Interviewer: The target is a four helix bundle protein from Alistipes sp.

Target sequence: MALTEQLPIYRCALRLTAQVAPLIRNFSKHYKYSLGGRLLDLCLDLPELIFDANSHYDKVPYLEELLRRLQRLRMLFNVCLDQRELSERQYAPVAMTLDEIGRQATAWRDKFGRESRQRAEQRAAYVESRIEQIVREMVAERLDGLGETDRDKQ

Starting nanobody: QVQLVESGGGLVQAGGSLRLSCAVSGRTFTVRRVGWFRQAPGKEREFVAGIRKVLSITYVADSAKGRFTISRDNAKNSVYLQMDSLKPEDTALYYCAASLIIGPGVYVYPSDYHYWGQGTQVTVSS

Predicted complex (target, then binder):
């Protein structure tokens, strides 16, 4: 298991915060501590959720929460654009970083989900075949005792 | 840039309950965790319980497990410590503290915390 600090998605999440903080410093006073504060809060949630995903066997809940936080970030940035607190030129590199985090989180979730289903299906198939084998052996033993004579064993 | 104010301390008989509150203000978006610590006379400050902002993950020290519950109310920027089945050894000055650290693990040392409240006294009589 790689250290979380070495994961590309984690580095992207740190880069996002580094891109966003200077933009919020330049927000008007009206929005700096409202919309700006909420944006920074969400940005700081991402590396923690990536730590959670990397630290747990079942990664899906953490990656889905990460994806939800990304969508909330996009929504709030759209408000900032509508209120002219941020230009499209300023937002472009942020949008690229959000998309990259989203692509990586989705790929990680989908790969883990497929592998987990395959392992669960393999365990179920193994247990079922073991049960079937045990039942066949028990039935064969009982049929030998119930429907068999000494003549048949010869 | 972060202020914490504890309330809810007092005198209570053994077996009783108390609820401590920690109001967090200032640049609250920087706060990643809130922890409760306590200090009895002649002892070092010890970790009691903590709550992480993301997903509200909680940790409770072994001495308080099953008796104390930590929770948060994001709308009020407040963290609560519900203390049930109180014992005389729970008598201490209780502090809430905020940590800015991003990362995995349980942060149980006072040095992991960057902002501290003034404390609220809890006294449990026999």
């Amino acid at each position: 298991m790689a250290l979380t600090e070495q994961l590309p998605i984690y580095r992207c999440a740190l880069r996002l915060t580094a891109q966003v903080a200077p933009l919020i410093r330049n927000f008007s006073k009206h929005y700096k501590y409202s919309l700006g504060g909420r944006l920074l809060d969400l940005c700081l949630d991402l590396p923690e959720l990536i730590f959670d995903a990397n630290s747990h066997y079942d990664k899906v809940p953490y990656l889905e929460e990460l994806l939800r936080r990304l969508q909330r970030l996009r929504m709030l940035f759209n408000v900032c654009l509508d209120q002219r607190e941020l230009s499209e030129r300023q937002y472009a590199p942020v949008a690229m970083t959000l998309d990259e985090i989203g692509r990586q989180a989705t790929a990680w979730r989908d790969k883990f989900g497929r592998e987990s289903r395959q392992r669960a299906e393999q365990r179920a198939a193994y247990v079922e075949s073991r049960i079937e084998q045990i039942v066949r052996e028990m039935v064969a033993e009982r049929l030998d005792g119930l429907g068999e004579t000494d003549r048949d064993k010869q | 840039q972060v202020q914490l104010v504890e309330s809810g301390g007092g005198l209570v008989q053994a077996g009783g309950s108390l609820r401590l509150s920690c109001a967090v203000s200032g640049r609250t978006f920087t706060v990643r965790r809130v922890g409760w610590f306590r200090q009895a006379p002649g002892k070092e400050r010890e970790f009691v319980a903590g709550i992480r902002k993301v997903l509200s993950i909680t940790y409770v020290a072994d001495s308080a497990k099953g008796r104390f519950t930590i929770s948060r109310d994001n709308a009020k920027n407040s963290v609560y410590l519900q203390m049930d089945s109180l014992k005389p050894e729970d008598t201490a000055l209780y502090y809430c503290a905020a940590s800015l650290i991003i990362g995995p693990g349980v942060y149980v040392y006072p040095s992991d915390y960057h902002y501290w409240g003034q404390g609220t006294q809890v006294t449990v009589s026999s």

Designer: Every structure and outcome here is computed, not measured.

Interviewer: Numbering sequentially along each chain, the binder's CDR1 Arg32 forms salt bridges with target Asp41, Asp45 and Glu48, and both packs against Leu44 and hydrogen-bonds to its backbone. CDR2 Val54 rests on target Asp45, Glu48 and Leu49. Would R32I with V54L be preferred over this baseline?

Designer: No, the baseline is predicted to bind far better. The variant has no reliable pose. Isoleucine cannot pair with those acids, a likely cost, though V54L may contribute.

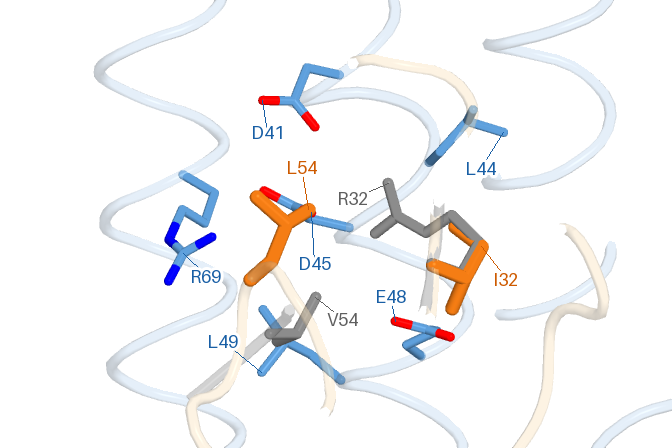
R32I and V54L on the baseline pose near target Asp41, Asp45 and Glu48, with old side chains gray, new ones orange and target residues blue. Each close-up shows one of several predicted models, with close polar atoms joined by dashes; the text goes by what most predictions agree on, which may be fewer bonds.

Interviewer: CDR1 Phe29 lies against target Leu40 and Asp41, and CDR2 Lys53 pairs with Asp41. If we introduce F29L, K53Y and V54H, should we expect improvement?

Designer: No, expect a large decline, with no dependable placement. An aromatic ring, a positive charge and a compact contact are replaced together, so the cause is unresolved.

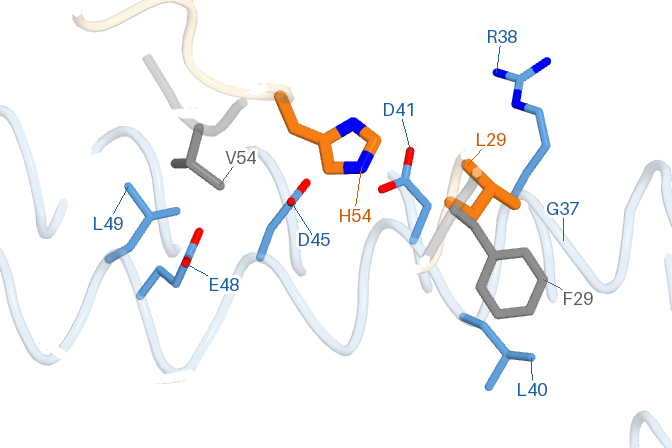
F29L and V54H on the baseline pose near target Leu40, Asp41 and Glu48.

Interviewer: How does R32Y alone, at the arginine bridging three target acids, change binding?

Designer: It sharply erodes predicted binding, and the pose becomes uncertain. Tyrosine can pack and hydrogen-bond, but this acidic patch probably needs a positive charge.

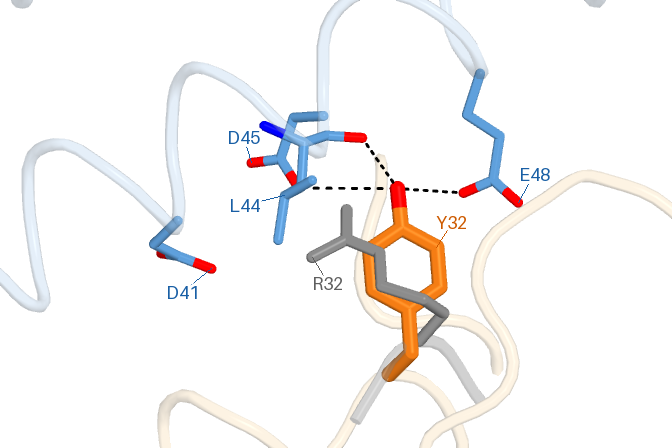
R32Y beside target Asp41, Leu44, Asp45 and Glu48.

Interviewer: Does F29W, at the ring touching target Leu40 and Asp41, leave binding unchanged?

Designer: No, predicted binding goes up, making this the baseline. Trp29 keeps both contacts and adds target Tyr33 and Gly37. Glycine leaves room on a helix surface, which the broader ring plausibly fills.

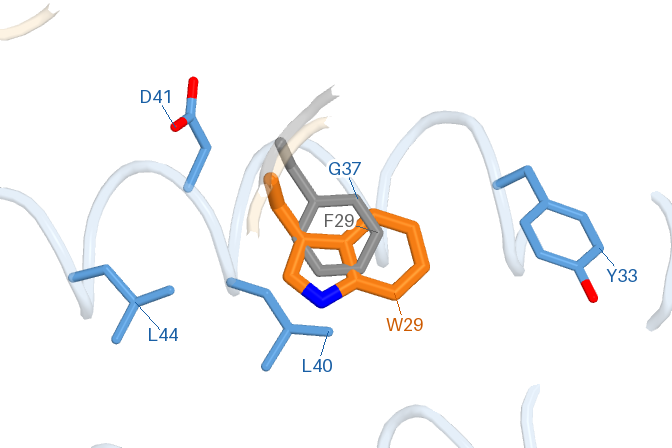
F29W beside target Tyr33, Gly37, Leu40 and Asp41.

Interviewer: Would W29A with R52Y be preferred? Besides that tryptophan, it replaces the CDR2 arginine paired with target Asp52.

Designer: No, the baseline is heavily favored in the prediction. No convincing complex emerges. Losing the ring's packing, the salt bridge or both could explain it.

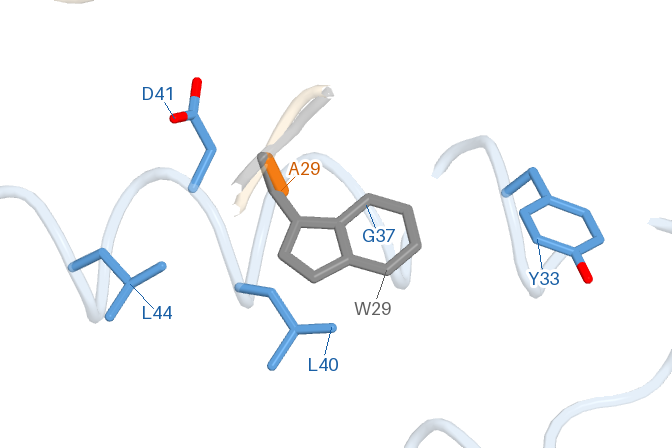
W29A on the baseline pose near target Tyr33, Gly37 and Leu40.

Interviewer: Binder Arg32 still meets target Asp41, Asp45, Glu48 and Leu44. Should we expect R32Q to help?

Designer: No, expect a steep decline, without a trustworthy pose. Glutamine is polar but shorter and neutral, suggesting that hydrogen bonding cannot replace arginine's charge and reach.

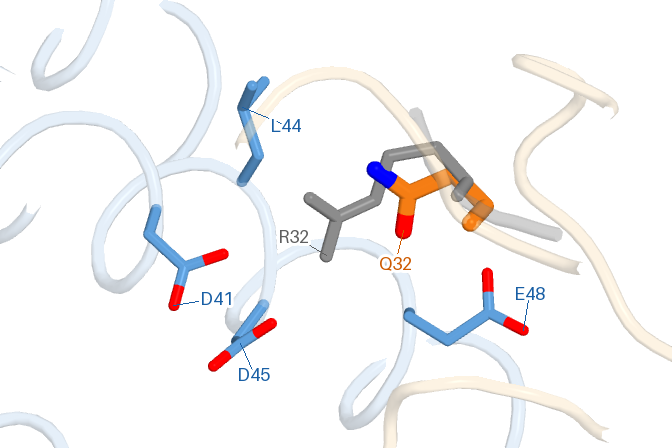
R32Q beside target Asp41, Asp45 and Glu48.

Interviewer: CDR1 Arg33 pairs with target Glu48, and CDR3 Ile102 nestles against Pro47, Glu48 and Phe51. What do R32G, R33P and I102V do together?

Designer: They greatly weaken modelled binding and leave the placement unsettled. Removing two charges facing acids is the likeliest reason, though glycine and proline could also distort the loop.

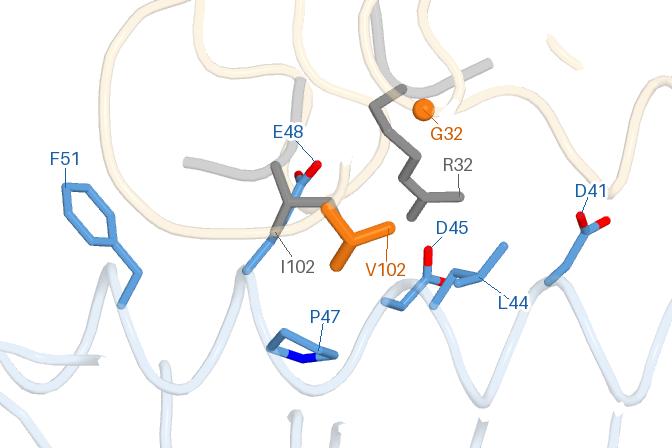
R32G and I102V near target Asp45, Pro47, Glu48 and Phe51.

Interviewer: Trp29 covers target Tyr33, Gly37, Leu40 and Asp41, while CDR3 Val106 has no steady contact. Do W29Y and V106L leave binding unchanged?

Designer: No, predicted binding goes down. Tyr29 touches Leu40, Asp41 and Leu44 but misses Tyr33 and Gly37, and Leu106 makes no lasting contact. That fits a preference for the larger ring, without excluding an effect of V106L.

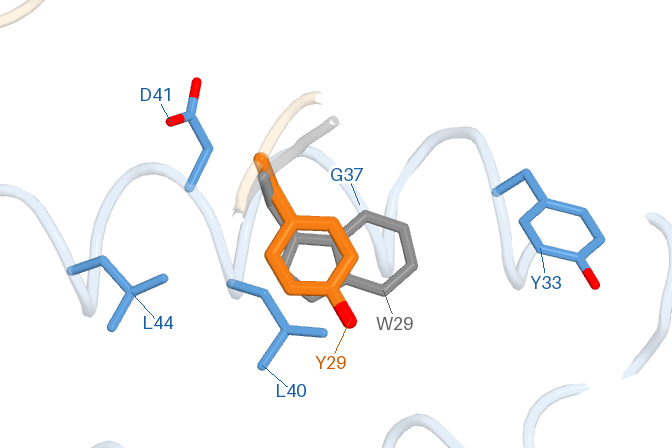
W29Y beside target Tyr33, Gly37, Leu40 and Leu44.

Interviewer: The backbone of CDR3 Gly103 hydrogen-bonds to target Glu48. Would G103I be preferred, combined with W29Q at the packing tryptophan?

Designer: No, the baseline should bind far better, according to the prediction. The variant finds no clear pose. Glutamine lacks the broad ring and isoleucine may crowd the loop; either could be responsible.

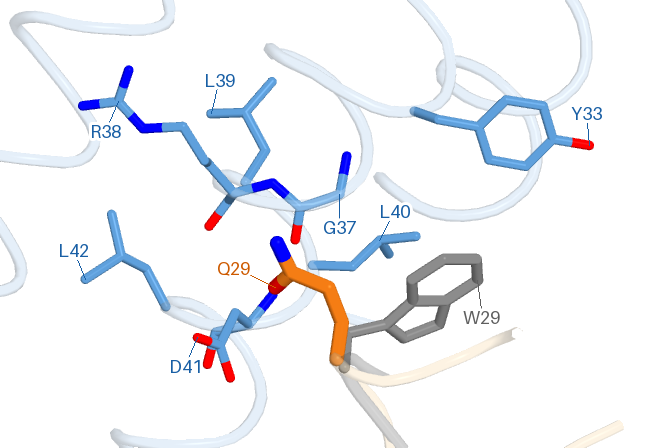
W29Q on the baseline pose near target Tyr33, Gly37 and Leu40.

Interviewer: If we introduce only R52S, at the arginine paired with target Asp52, should we expect improvement?

Designer: No, expect a major decline, with no secure placement. Serine is short and uncharged, so the salt bridge appears important, as the variant containing R52Y also hints.

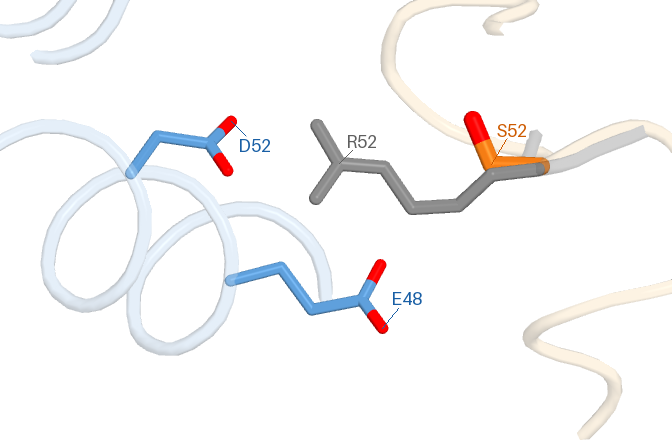
R52S on the baseline pose near target Glu48 and Asp52.

Interviewer: CDR2 Leu55 touches target Leu49, Tyr62 and Glu65, while CDR3 Asp112 has no steady partner. How do L55N and D112E change binding?

Designer: They boost predicted binding, and both enter the baseline. Asn55 trades that packing for a hydrogen bond to target Asp52. Binder Arg52 gains one to the backbone of target Glu48, and Val54's backbone gains one to target Arg69. CDR2 may sit better, though Glu112, still without steady contact, could contribute.

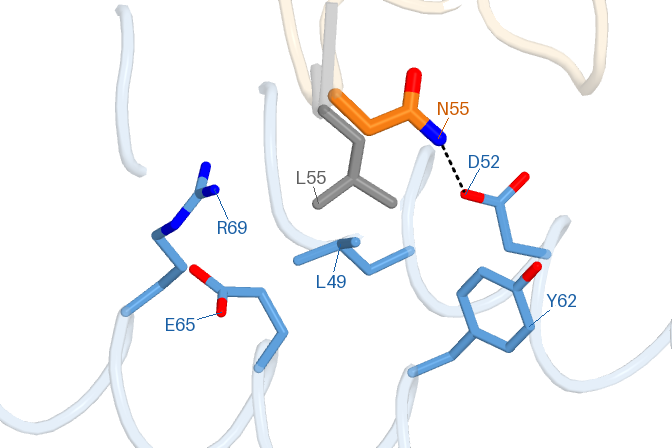
L55N near target Leu49, Asp52, Tyr62 and Arg69.

Interviewer: Does V106E, at a valine with no stable target contact, leave binding unchanged?

Designer: No, predicted binding drops sharply. Glu106 has no steady partner either, yet binder Trp29 loses target Gly37, Arg33 loses Glu48, and Arg52 loses its bond to that residue's backbone. Arg32 pairs with Glu48 instead. The added negative charge may disturb the loops or be repelled by this acidic face.

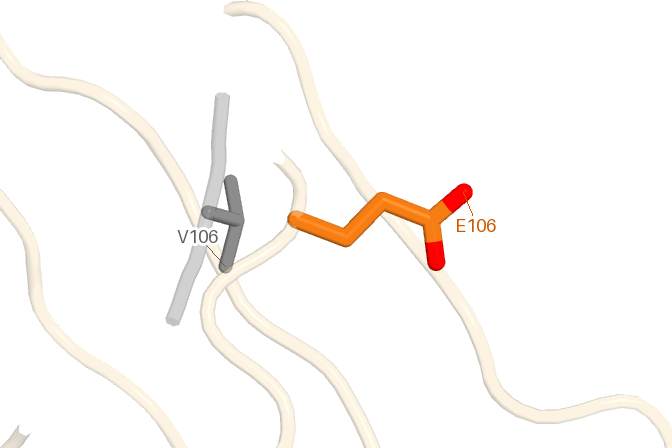
V106E, with no target residue close enough to draw.

Interviewer: CDR1 Val34 and CDR3 Leu100 and Tyr109 all lack steady target contacts. Would V34M, L100T and Y109R together be preferred?

Designer: Yes, this variant is predicted to bind better and becomes the baseline. None of the new residues touches the target consistently, so contacts don't explain it. Loop support or extra positive charge might, but no single substitution can be credited.

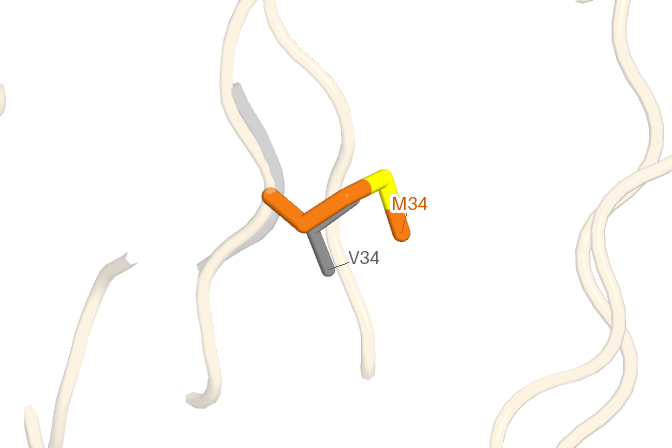
V34M, with no target residue close enough to draw.

Interviewer: CDR3 Pro104 sits against target Phe51. Should we expect P104V to improve things?

Designer: No, expect a large decline. Val104 touches Phe51 and Asp52, and binder Arg32 and Lys53 gain contacts, but Arg52 and Gly103 lose their hydrogen bonds with target Glu48. Proline's rigidity probably holds the neighboring backbone in place.

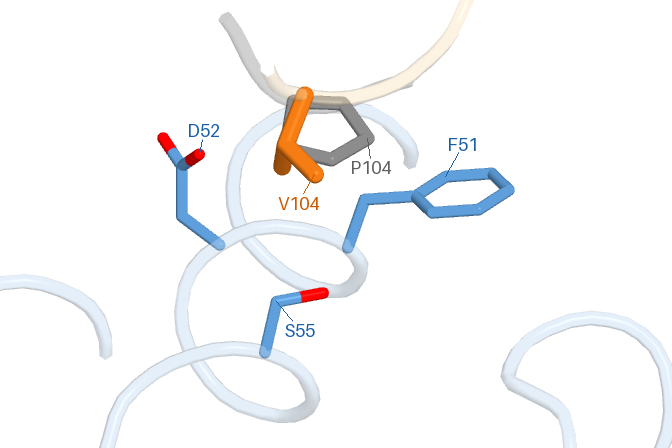
P104V beside target Phe51, Asp52 and Ser55.

Interviewer: What does I102R do, at the isoleucine contacting target Pro47, Glu48 and Phe51?

Designer: It severely erodes modelled binding, leaving no credible pose. Despite the nearby acid, this spot seems to need nonpolar packing against the proline and phenylalanine rings.

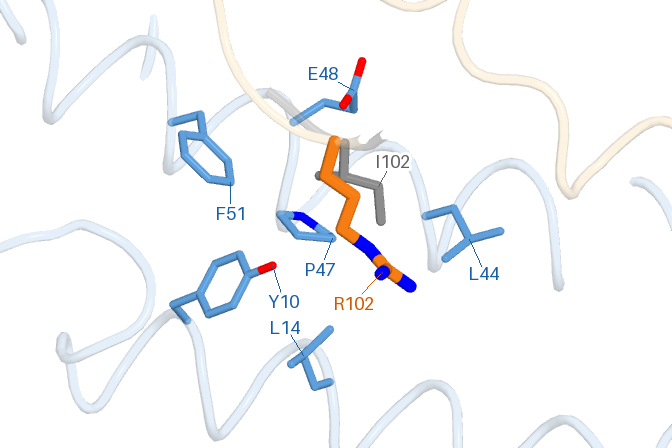
I102R on the baseline pose near target Pro47, Glu48 and Phe51.

Interviewer: CDR1 Gly26 grazes target Tyr33, and Gly103 bonds through its backbone to target Glu48. Do G26R and G103A leave binding unchanged?

Designer: No, predicted binding falls a long way. Neither new residue holds a contact, and binder Arg52 loses its bond to Glu48's backbone, although Arg32 gains a salt bridge there. Even a methyl group may upset CDR3, but G26R could share the blame.

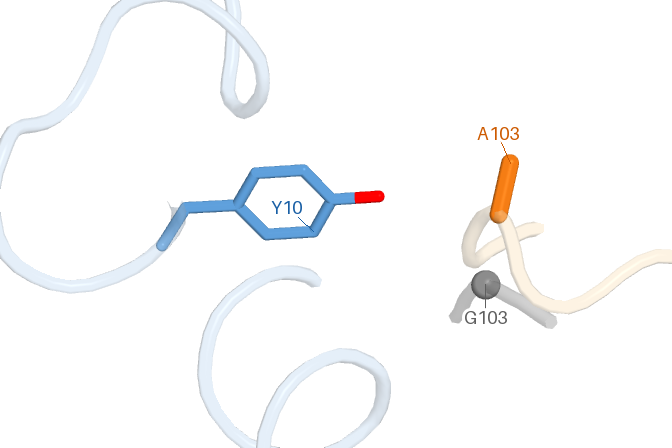
G103A near target Tyr10, with the old binder laid onto the new pose.

Interviewer: Would I102L with G103E be preferred, changing both the packing on target Pro47, Glu48 and Phe51 and that backbone bond?

Designer: No, the baseline is predicted to bind better. Both new residues touch only Phe51. Target Glu48 loses its bonds to binder residue 103, Arg33 and, through its backbone, Arg52, while gaining Arg32. Leucine's shape or the loss of glycine may shift the loop.

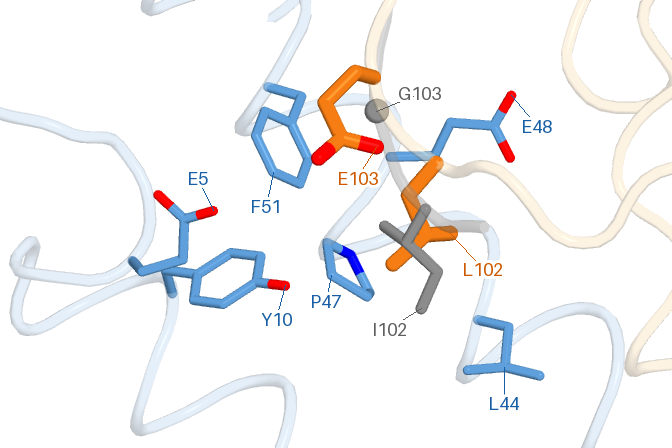
I102L and G103E near target Pro47, Glu48 and Phe51.

Interviewer: Gly26 brushes target Tyr33, and CDR3 Ile101 brushes Glu48. Val54 rests on target Asp45, Glu48 and Leu49 and bonds to Arg69. Should we expect improvement from G26L, V54Y and I101H?

Designer: No, expect a steep decline, with no well-defined pose. Tyrosine may be too bulky at 54. Every larger residue tried there fares poorly, though always alongside other substitutions.

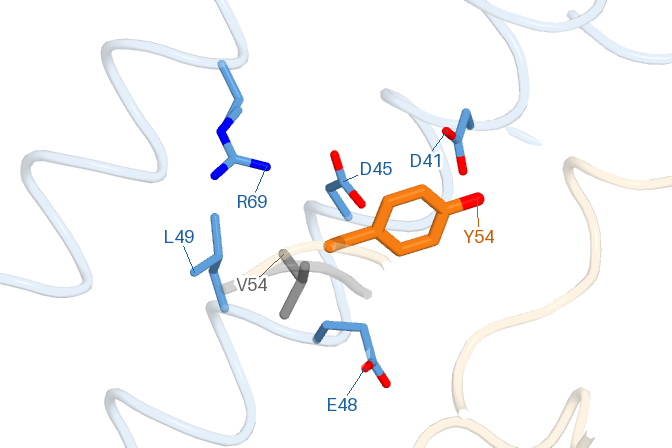
V54Y on the baseline pose near target Asp45, Glu48, Leu49 and Arg69.

Interviewer: Which design comes out best?

Designer: The one carrying F29W, V34M, L55N, L100T, Y109R and D112E. It has a confidently modelled interface and is predicted to bind far better than the start.

Final sequence: QVQLVESGGGLVQAGGSLRLSCAVSGRTWTVRRMGWFRQAPGKEREFVAGIRKVNSITYVADSAKGRFTISRDNAKNSVYLQMDSLKPEDTALYYCAASTIIGPGVYVRPSEYHYWGQGTQVTVSS

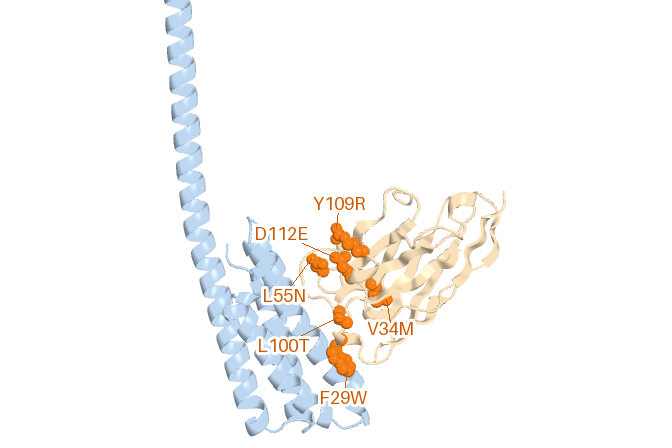
The final complex, with the target pale blue, the binder pale orange and side chains that differ from the start as orange spheres.

Interviewer: What does this target want from a binder?

Designer: The predictions favor positive side chains along its acidic helical face: binder Arg32 against Asp41 and Asp45, Lys53 against Asp41, Arg33 against Glu48, and Arg52 against Glu48 and Asp52. Single substitutions support this most directly at 32 and 52.

They also favor shaped packing around those charges: a broad tryptophan at 29 over target Tyr33, Gly37 and Leu40, isoleucine at 102 against Pro47 and Phe51, and probably a compact valine at 54. Gly103 and Pro104 appear to preserve the backbone bond to target Glu48. Asparagine suits 55, though it is never tested alone.

They disfavor neutral replacements for the interface arginines, arginine at 102, side chains at 103 and glutamate at 106. Positions without steady contacts can still move predicted binding either way.